Side-chain swaps in a nanobody against a braconid chemosensory protein

A lysine on one helix stood out at this site, because in the starting model the nanobody's CDR2 loop met both its charged tip and its greasy stem. The target was a chemosensory protein from braconid wasps. All structures and binding outcomes here were computed from models, not measured.

Target sequence: MKYYGVIVIGIVFAAVSCEELYSDKYDVLNVEEVLAHDELRDTYYNCFMDRGPCAEDADYWKGNFPEAVVTNCRKCTEWQKVAFDKIADWYSSHQPDNWNSLIDKMLQEAKARNIEDRK

Starting nanobody: QVQLAESGGGLVQAGGSLRLSCAASGRNFSIATMGWFRQAPGKERDFVAGIFVDDGITYYADSVKGRFTITRDNYKNTLYLQMDSLKPEDTAVYYCKGLVKDLVTDTYYNVWGQGTLVTVSS

In silico complex, binder last:
């Protein structure tokens, strides 16, 4: 929806309600390759768990992942939904304890943000 | 296994109210979050409202904030959605969803109900 002048105000309201997805800037990562390589996979995991440094892409996704968990990836791109499913399938099958720890942390982070927003 | 069953859908005039219910049943599970989603004809399933089960903290999509209220009865394992000031745009199939931990396998998974139709006439 594009309109001149008045559109800027109208688009802002409509876009906020309908079309705001997470950025696709990092939707180029080979998720299967990451999951297949222990050190690379664990680097991402440790970033999300605050146990190690975050590359630029991981830092971005880490900021959005808690909300994605509790909203069923409402604001995810299609690539991100597929990536989420691949990650969930791999961890639940191969490292269920690590999956549970990650989800527990994401739930606490999502809750903390919602408490902050209610103030 | 856990099952979710929605009820309370129907036809209502714009400006009216409706209350949806979602009953959770089964064994060997705990629920971390529950929520309501909706799917209008020809659209993808969209988030409406959610609740953290352990302390009752709620969160809402902007489109329903102030009009819809999510609550839960922990004793009955039942989730509710009070929908006030309904608009034709709220017409959709409403789904209940749980993020559930299986206490036998110690794994998180999502479970969905079958849906209940809400039609808001102008």
């Amino acid at each position: 929806m594009k309109y001149y002048g008045v559109i800027v105000i109208g688009i802002v309201f409509a876009a906020v309600s309908c079309e705001e997805l997470y950025s696709d800037k990092y939707d180029v990562l080979n998720v299967e390759e990451v999951l297949a390589h222990d050190e690379l996979r664990d680097t991402y995991y440790n970033c999300f768990m605050d146990r190690g440094p975050c590359a630029e892409d991981a830092d971005y996704w880490k900021g959005n992942f808690p909300e994605a968990v509790v909203t069923n990836c409402r604001k995810c791109t299609e690539w991100q939904k597929v990536a989420f499913d691949k990650i969930a399938d791999w961890y639940s099958s191969h490292q269920p304890d690590n999956w549970n720890s990650l989800i527990d942390k994401m739930l606490q982070e999502a809750k903390a943000r919602n408490i902050e927003d209610r103030k | 296994q856990v099952q979710l069953a929605e009820s309370g859908g129907g036809l209502v005039q714009a400006g009216g109210s409706l209350r949806l219910s979602c009953a959770a049943s089964g064994r060997n599970f705990s629920i971390a979050t529950m929520g309501w989603f909706r799917q209008a004809p020809g659209k993808e399933r969209d988030f409406v409202a959610g609740i953290f089960v352990d302390d009752g903290i709620t969160y809402y999509a902007d489109s329903v904030k102030g009009r819809f209220t999510i609550t839960r009865d922990n004793y009955k394992n039942t989730l509710y959605l009070q929908m006030d000031s309904l608009k034709p745009e709220d017409t959709a199939v409403y789904y209940c969803k749980g993020l559930v931990k299986d206490l036998v396998t110690d794994t998180y998974y999502n479970v969905w109900g079958q849906g209940t139709l809400v039609t808001v006439s102008s």

Numbering runs sequentially along each chain, not by an antibody scheme. That lysine was target Lys111, initially surrounded by binder Phe52, Asp54, Asp55 and Ile57. CDR3 lay against target Asn100 through Leu107, while the framework covered target Thr71, Asn72 and Arg74. Each candidate was built on and compared with the best design so far, called the reference.

1. Let's talk about Thr33Phe+Thr107His+Tyr108Asn+Asn110Ser. It was predicted to hurt binding. In CDR3, Asn108 kept the tyrosine's hydrogen bond to target Asp104 but lost its packing against target Leu107, as did binder Leu99. His107 gained a hydrogen bond to target Asp97, Phe33 in CDR1 settled against target Val70, and Ser110 made no lasting contact. The lost hydrophobic cover may have outweighed the gains.

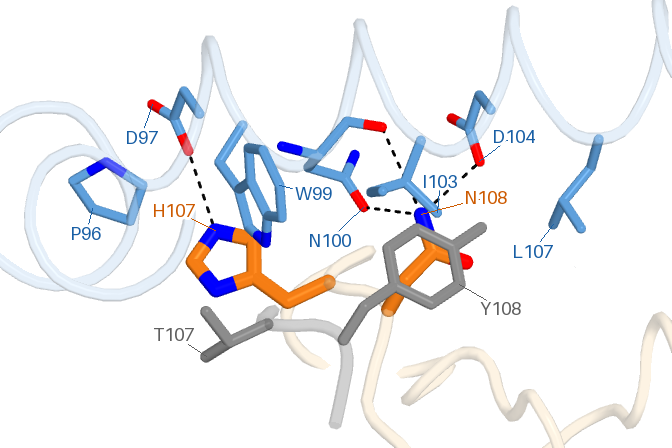
Tyr108Asn and Thr107His near target Asp97, Asn100, Asp104 and Leu107, with old side chains gray, new ones orange and target residues blue. Here and below, any dashes link polar atoms that lie close in one sampled model; the text follows the consensus of the predictions, so the two can differ.

2. As a result of Asp55Gln+Thr58Asp+Lys97Phe+Tyr108Val, predicted affinity fell sharply. The swaps removed the charge that Asp55 had paired with target Lys111 and the ring that Tyr108 had laid along the helix. Binder Thr58 and Lys97 had made only glancing contacts. The candidate could not be placed reliably, so its new contacts were unknown.

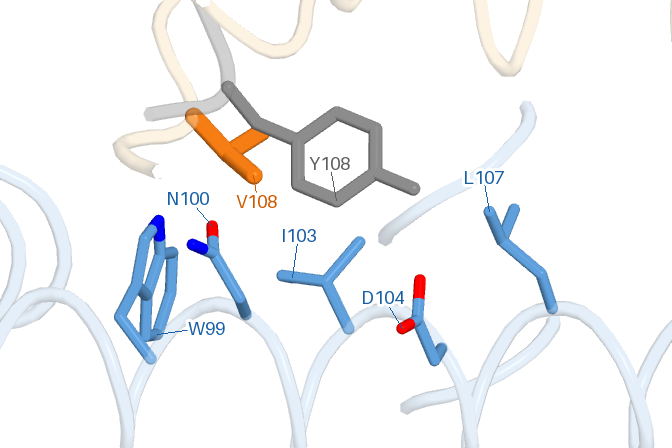
Tyr108Val beside target Asn100, Ile103, Asp104 and Leu107.

3. Of the two, the reference and the Ala32Thr candidate, the better predicted binder was the reference. Both alanine and threonine at this CDR1 position only grazed target Leu107. A branched, polar side chain may sit less comfortably beside leucine, but the contacts did not explain the loss.

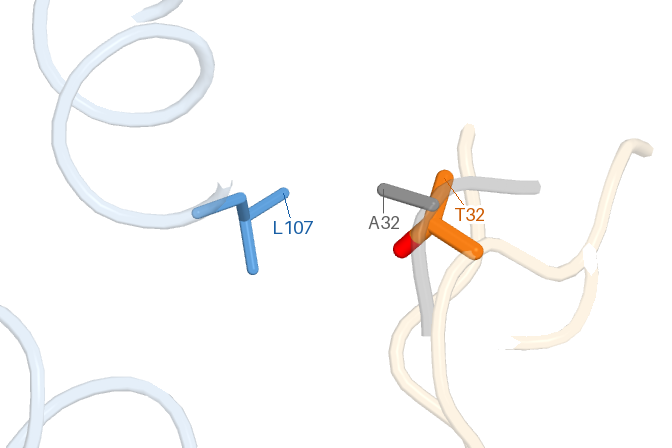
Ala32Thr beside target Leu107.

4. The binder with Thr107Gln was predicted to outbind the reference. The CDR3 threonine had just brushed target Pro96 and Asn100, whereas glutamine rested against that proline. Its longer side chain probably bridged a gap and offered methylene groups to the proline ring. This swap was carried forward.

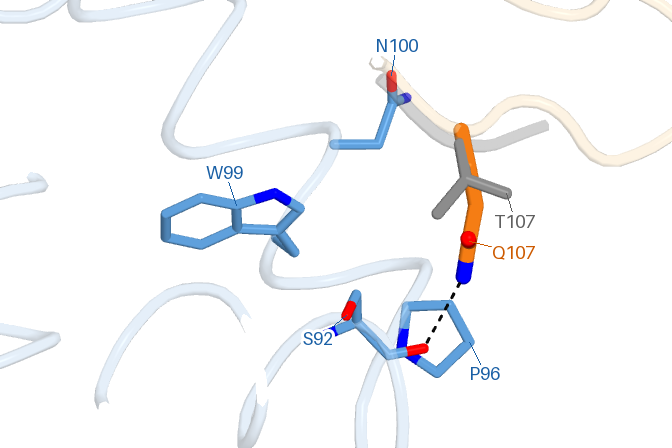
Thr107Gln with target Ser92, Pro96, Trp99 and Asn100.

5. After Thr33Ala+Asp54Glu+Lys97His+Tyr108Leu, modelled binding was far worse than that of the reference. Asp54 had formed a salt bridge with target Lys111, and Tyr108 a hydrogen bond with target Asp104, while the other two positions had hardly engaged. Glutamate changes the reach of the charge and leucine lacks a hydroxyl, but without a dependable structure neither could be blamed.

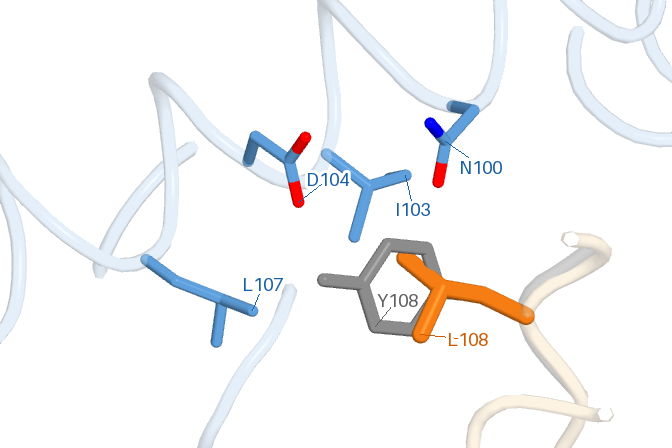
Tyr108Leu, laid onto the earlier design's pose, with target Ile103, Asp104 and Leu107.

6. Consider Thr58Ser. It left predicted binding about the same. Threonine in CDR2 had skimmed target Asn114 and Arg118, and serine formed a hydrogen bond to that arginine. Such a bond may do little more than replace one to water. The reference stayed as it was.

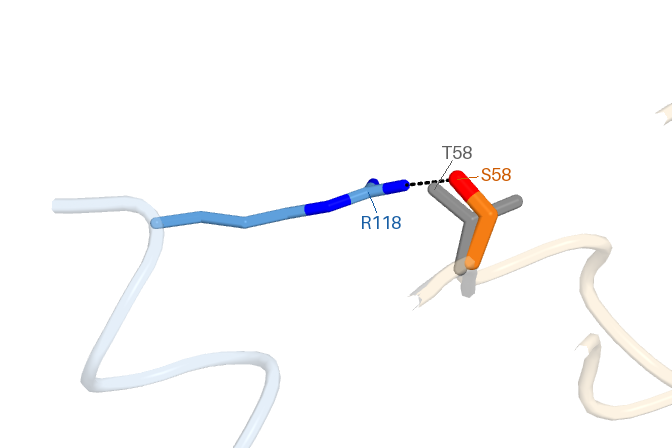
Thr58Ser beside target Arg118.

7. With Phe52Tyr+Lys101Leu+Asp106Asn+Gln107Ile, computed affinity decreased. Tyr52 in CDR2 added hydrogen bonds to target Asn114 and the helix backbone but gave up phenylalanine's contact with target Val70. Leu101 in CDR3 lost the salt bridge to target Asp104, while Asn106 and Ile107 kept their predecessors' contacts. The new polar bonds apparently did not repay those losses.

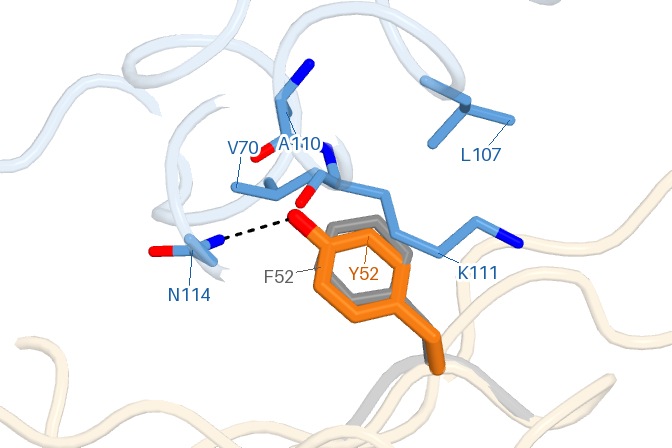
Phe52Tyr among target Val70, Ala110, Lys111 and Asn114.

8. Between the reference and Phe52Met+Tyr59Arg+Lys97Arg+Tyr108Ser, the predictions favored the reference by a wide margin. Binder Phe52 and Tyr59 had both covered target Val70, Tyr108 had lain over target Ile103 and Leu107, and Lys97 had only grazed target Val69. No trustworthy pose emerged, plausibly because so much aromatic surface went at once.

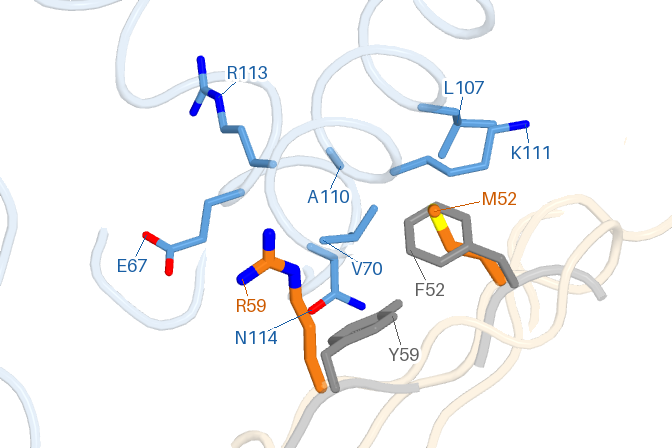
Phe52Met and Tyr59Arg with target Val70, Ala110, Lys111 and Asn114.

9. The binder with Asp55Leu+Ile57Leu+Tyr59Phe+Tyr108Trp underperformed the reference in the predictions. Trp108 preserved most of tyrosine's contacts. In CDR2, however, Leu55 lost the salt bridge to target Lys111, Leu57 shifted to target Asn114, and Phe59, lacking a hydroxyl, left target Val70 for Thr71 and Arg74. CDR1 gained packing while the framework lost contacts with target Thr71 and Lys81, suggesting that the whole binder had shifted.

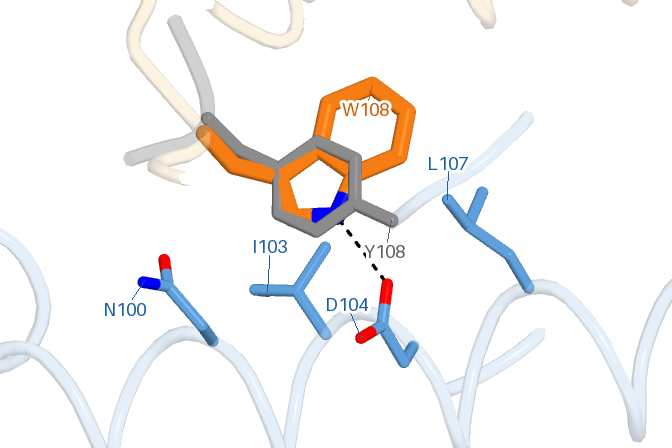
Tyr108Trp against target Asn100, Ile103, Asp104 and Leu107.

10. Binding after Ile57Pro was predicted to be far worse than that of the reference. Isoleucine had leaned on target Ile115 and Arg118, and the proline candidate could not be positioned with confidence. Proline restricts the backbone and removes an amide hydrogen, so it may have distorted CDR2.

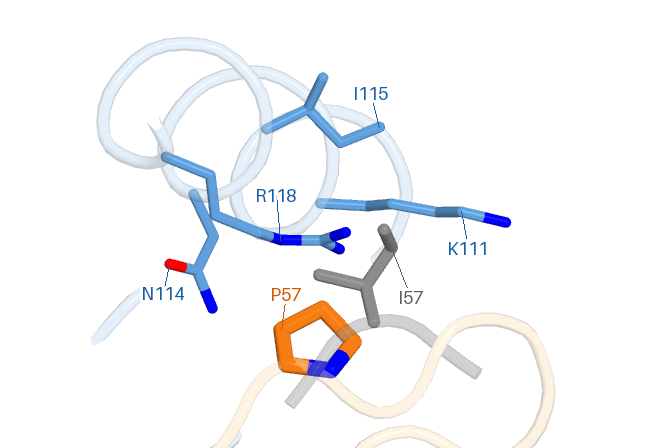
Ile57Pro near target Lys111, Asn114, Ile115 and Arg118.

11. Take Tyr59Ser+Leu99Phe+Lys101Leu+Gln107Asp. It hurt predicted binding badly. Each swap altered a working contact: Tyr59 with target Val70, Leu99 with target Leu107, Lys101 with target Asp104, and Gln107 with target Pro96. Making CDR3 more negative near target Asp97 and Asp104 may have added repulsion, though there was no reliable pose to check.

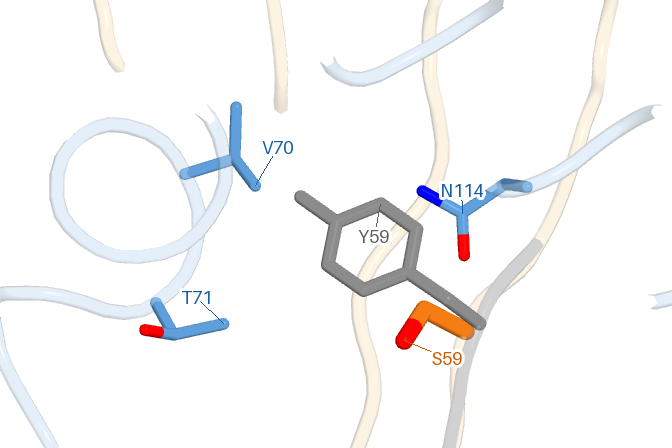
Tyr59Ser, laid onto the earlier design's pose, with target Val70, Thr71 and Asn114.

12. As a result of Tyr108Asn alone, expected affinity decreased. Asparagine hydrogen-bonded to target Asn100 and Asp104 and still touched target Ile103, but it lost the ring's broader packing, including that against target Leu107. This isolated swap suggested that hydrogen bonds could not stand in for a large, flat surface here.

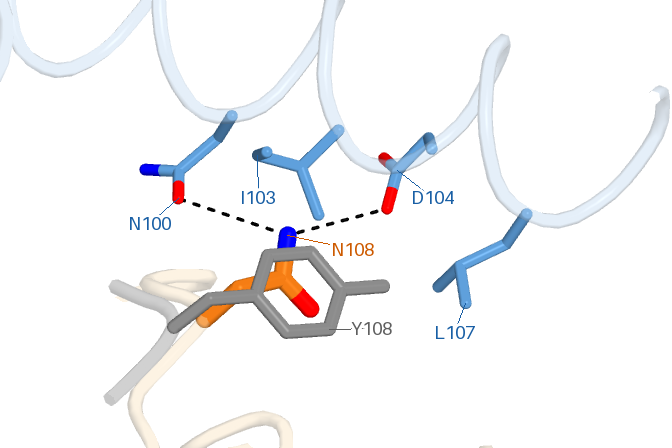
Tyr108Asn with target Asn100, Ile103, Asp104 and Leu107.

13. Of the reference and Asp54Ser+Ile57Ser+Gln107Arg+Asn110Tyr, the reference was by far the better predicted binder. Ser54 reduced the salt bridge with target Lys111 to a hydrogen bond, Ser57 gave up packing against target Ile115 and Arg118, and framework Glu44 lost its pairing with target Lys81. Arg107 stayed on target Pro96, and Tyr110 bonded to the backbone of target Val69. The lost charge pairs may have outweighed this and other new contacts.

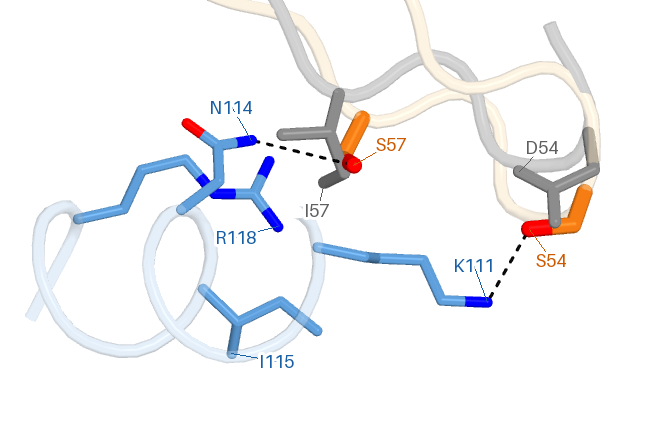
Ile57Ser and Asp54Ser with target Lys111, Asn114, Ile115 and Arg118.

14. The binder with Ile57Ser+Thr58Ser+Val104Ser+Asp106Asn outbound the reference in the predictions. Ser57 again surrendered isoleucine's packing, but Ser58 bonded to target Arg118 and, through its own backbone, to target Asn114. Binder Phe52 also reached that asparagine, and Asp54 added packing against target Lys111 as Asp55 lost its salt bridge. In CDR3, position 104 still had no steady contact, and Asn106 lost the hydrogen bond to target Asn100. A smaller residue at 57 may have let CDR2 settle closer, although no single swap could be credited. All four were carried forward.

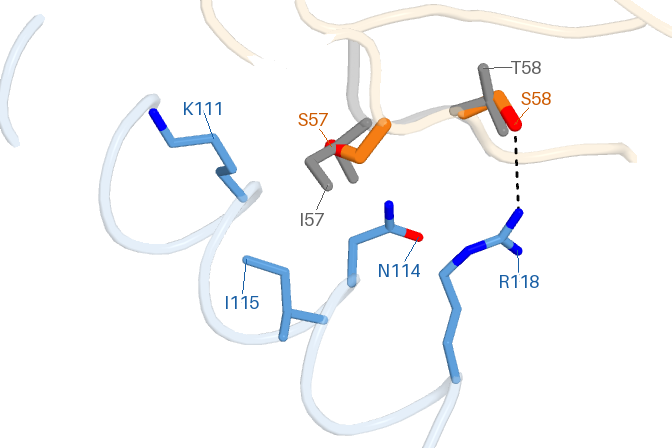
Ile57Ser and Thr58Ser with target Lys111, Asn114, Ile115 and Arg118.

15. After Ala32Leu+Asn106Gln+Gln107Leu+Asn110His, computed binding was much worse than that of the reference. Ala32 had by now been resting against target Leu107, so leucine may have crowded it. Binder Leu107 also lacked the amide of Gln107, which had hydrogen-bonded to the backbone of target Pro96. The two asparagines had made only faint contacts. With no credible pose, these explanations remained guesses.

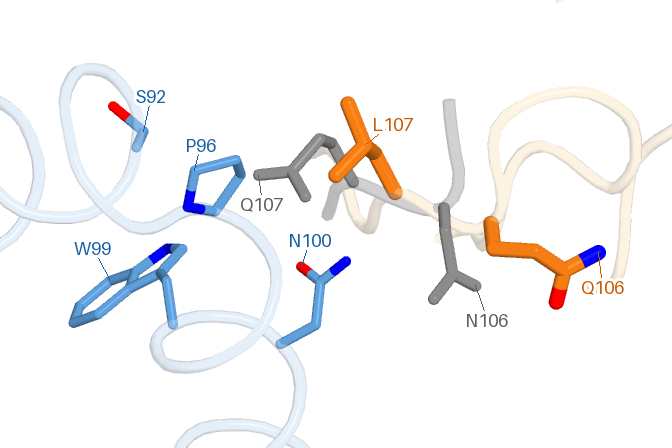
Gln107Leu and Asn106Gln near target Pro96, Trp99 and Asn100.

16. Let's talk about Ala32Ile+Asp54Pro+Lys101Arg+Tyr108Met. It was predicted to hurt binding severely. Arginine kept the charge that had faced target Asp104, but proline removed the acid paired with target Lys111, methionine replaced the CDR3 ring, and isoleucine added bulk beside target Leu107. The modelled placement was too uncertain to show new contacts.

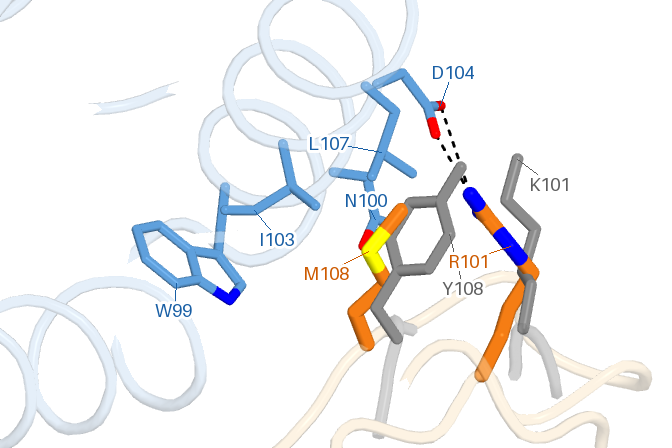
Tyr108Met and Lys101Arg with target Asn100, Ile103, Asp104 and Leu107.

17. As a result of Tyr59Met, predicted affinity dropped steeply. Methionine still lay against target Val70 but lost the hydrogen bond to its backbone, and both this position and binder Phe52 lost their packing with target Asn114. Tyrosine's rigid ring and hydroxyl probably anchored CDR2 in a way that a flexible hydrophobic chain could not.

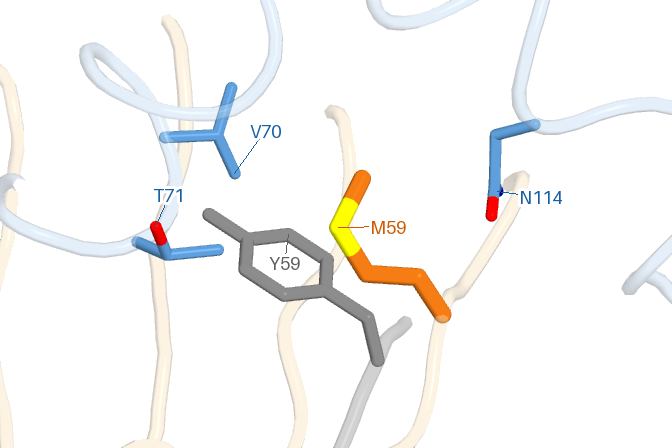
Tyr59Met beside target Val70, Thr71 and Asn114.

18. Between the reference and Phe52Tyr+Asp55Glu+Ser58Asp+Lys101Gly, the far better predicted binder was the reference. Glycine removed the salt bridge to target Asp104 and may have loosened CDR3. The CDR2 swaps altered residues that had engaged target Val70, Lys111, Asn114 and Arg118. Asp58 might have seemed a natural partner for that arginine, but no convincing pose supported the idea.

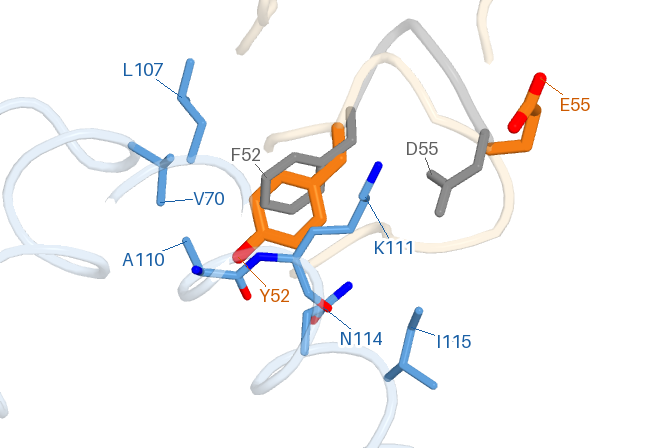
Phe52Tyr and Asp55Glu, laid onto the earlier design's pose, with target Val70, Ala110, Lys111 and Asn114.

The best design overall was candidate 14, carrying Ile57Ser+Thr58Ser+Val104Ser+Asp106Asn+Thr107Gln relative to the start. It was predicted to bind better than the starting nanobody, with moderate confidence in its modelled interface.

Final sequence: QVQLAESGGGLVQAGGSLRLSCAASGRNFSIATMGWFRQAPGKERDFVAGIFVDDGSSYYADSVKGRFTITRDNYKNTLYLQMDSLKPEDTAVYYCKGLVKDLSTNQYYNVWGQGTLVTVSS

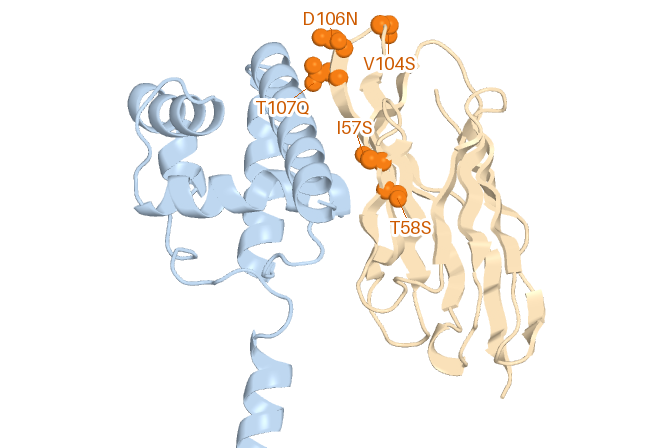
The whole final complex, with the target pale blue, the binder pale orange and side chains that differ from the start as orange spheres.

The predictions favored a binder with an aromatic core. The clearest cases, each tested by a single swap, were Tyr59, bonded to the backbone of target Val70, and Tyr108, spread over target Ile103 and Leu107 while bonded to target Asp104. Binder Phe52 filled the space between target Val70 and the Lys111 helix, and framework Phe37, Phe47 and Trp112 covered target Thr71, Asn72 and Arg74.

Around that core, the favored design paired binder Asp54 with target Lys111, Lys101 with target Asp104, and Glu44 with target Lys81, although none of these pairs was tested alone. Glutamine at binder position 107 suited target Pro96, and binder Ala32 and Leu99 lay against target Leu107. Serines at binder positions 57 and 58 were favored only as part of a combination.

The predictions argued against proline at binder position 57, anything larger than alanine at 32, and giving up either core tyrosine. They also suggested that extra hydrogen bonds were a poor trade when they cost aromatic packing.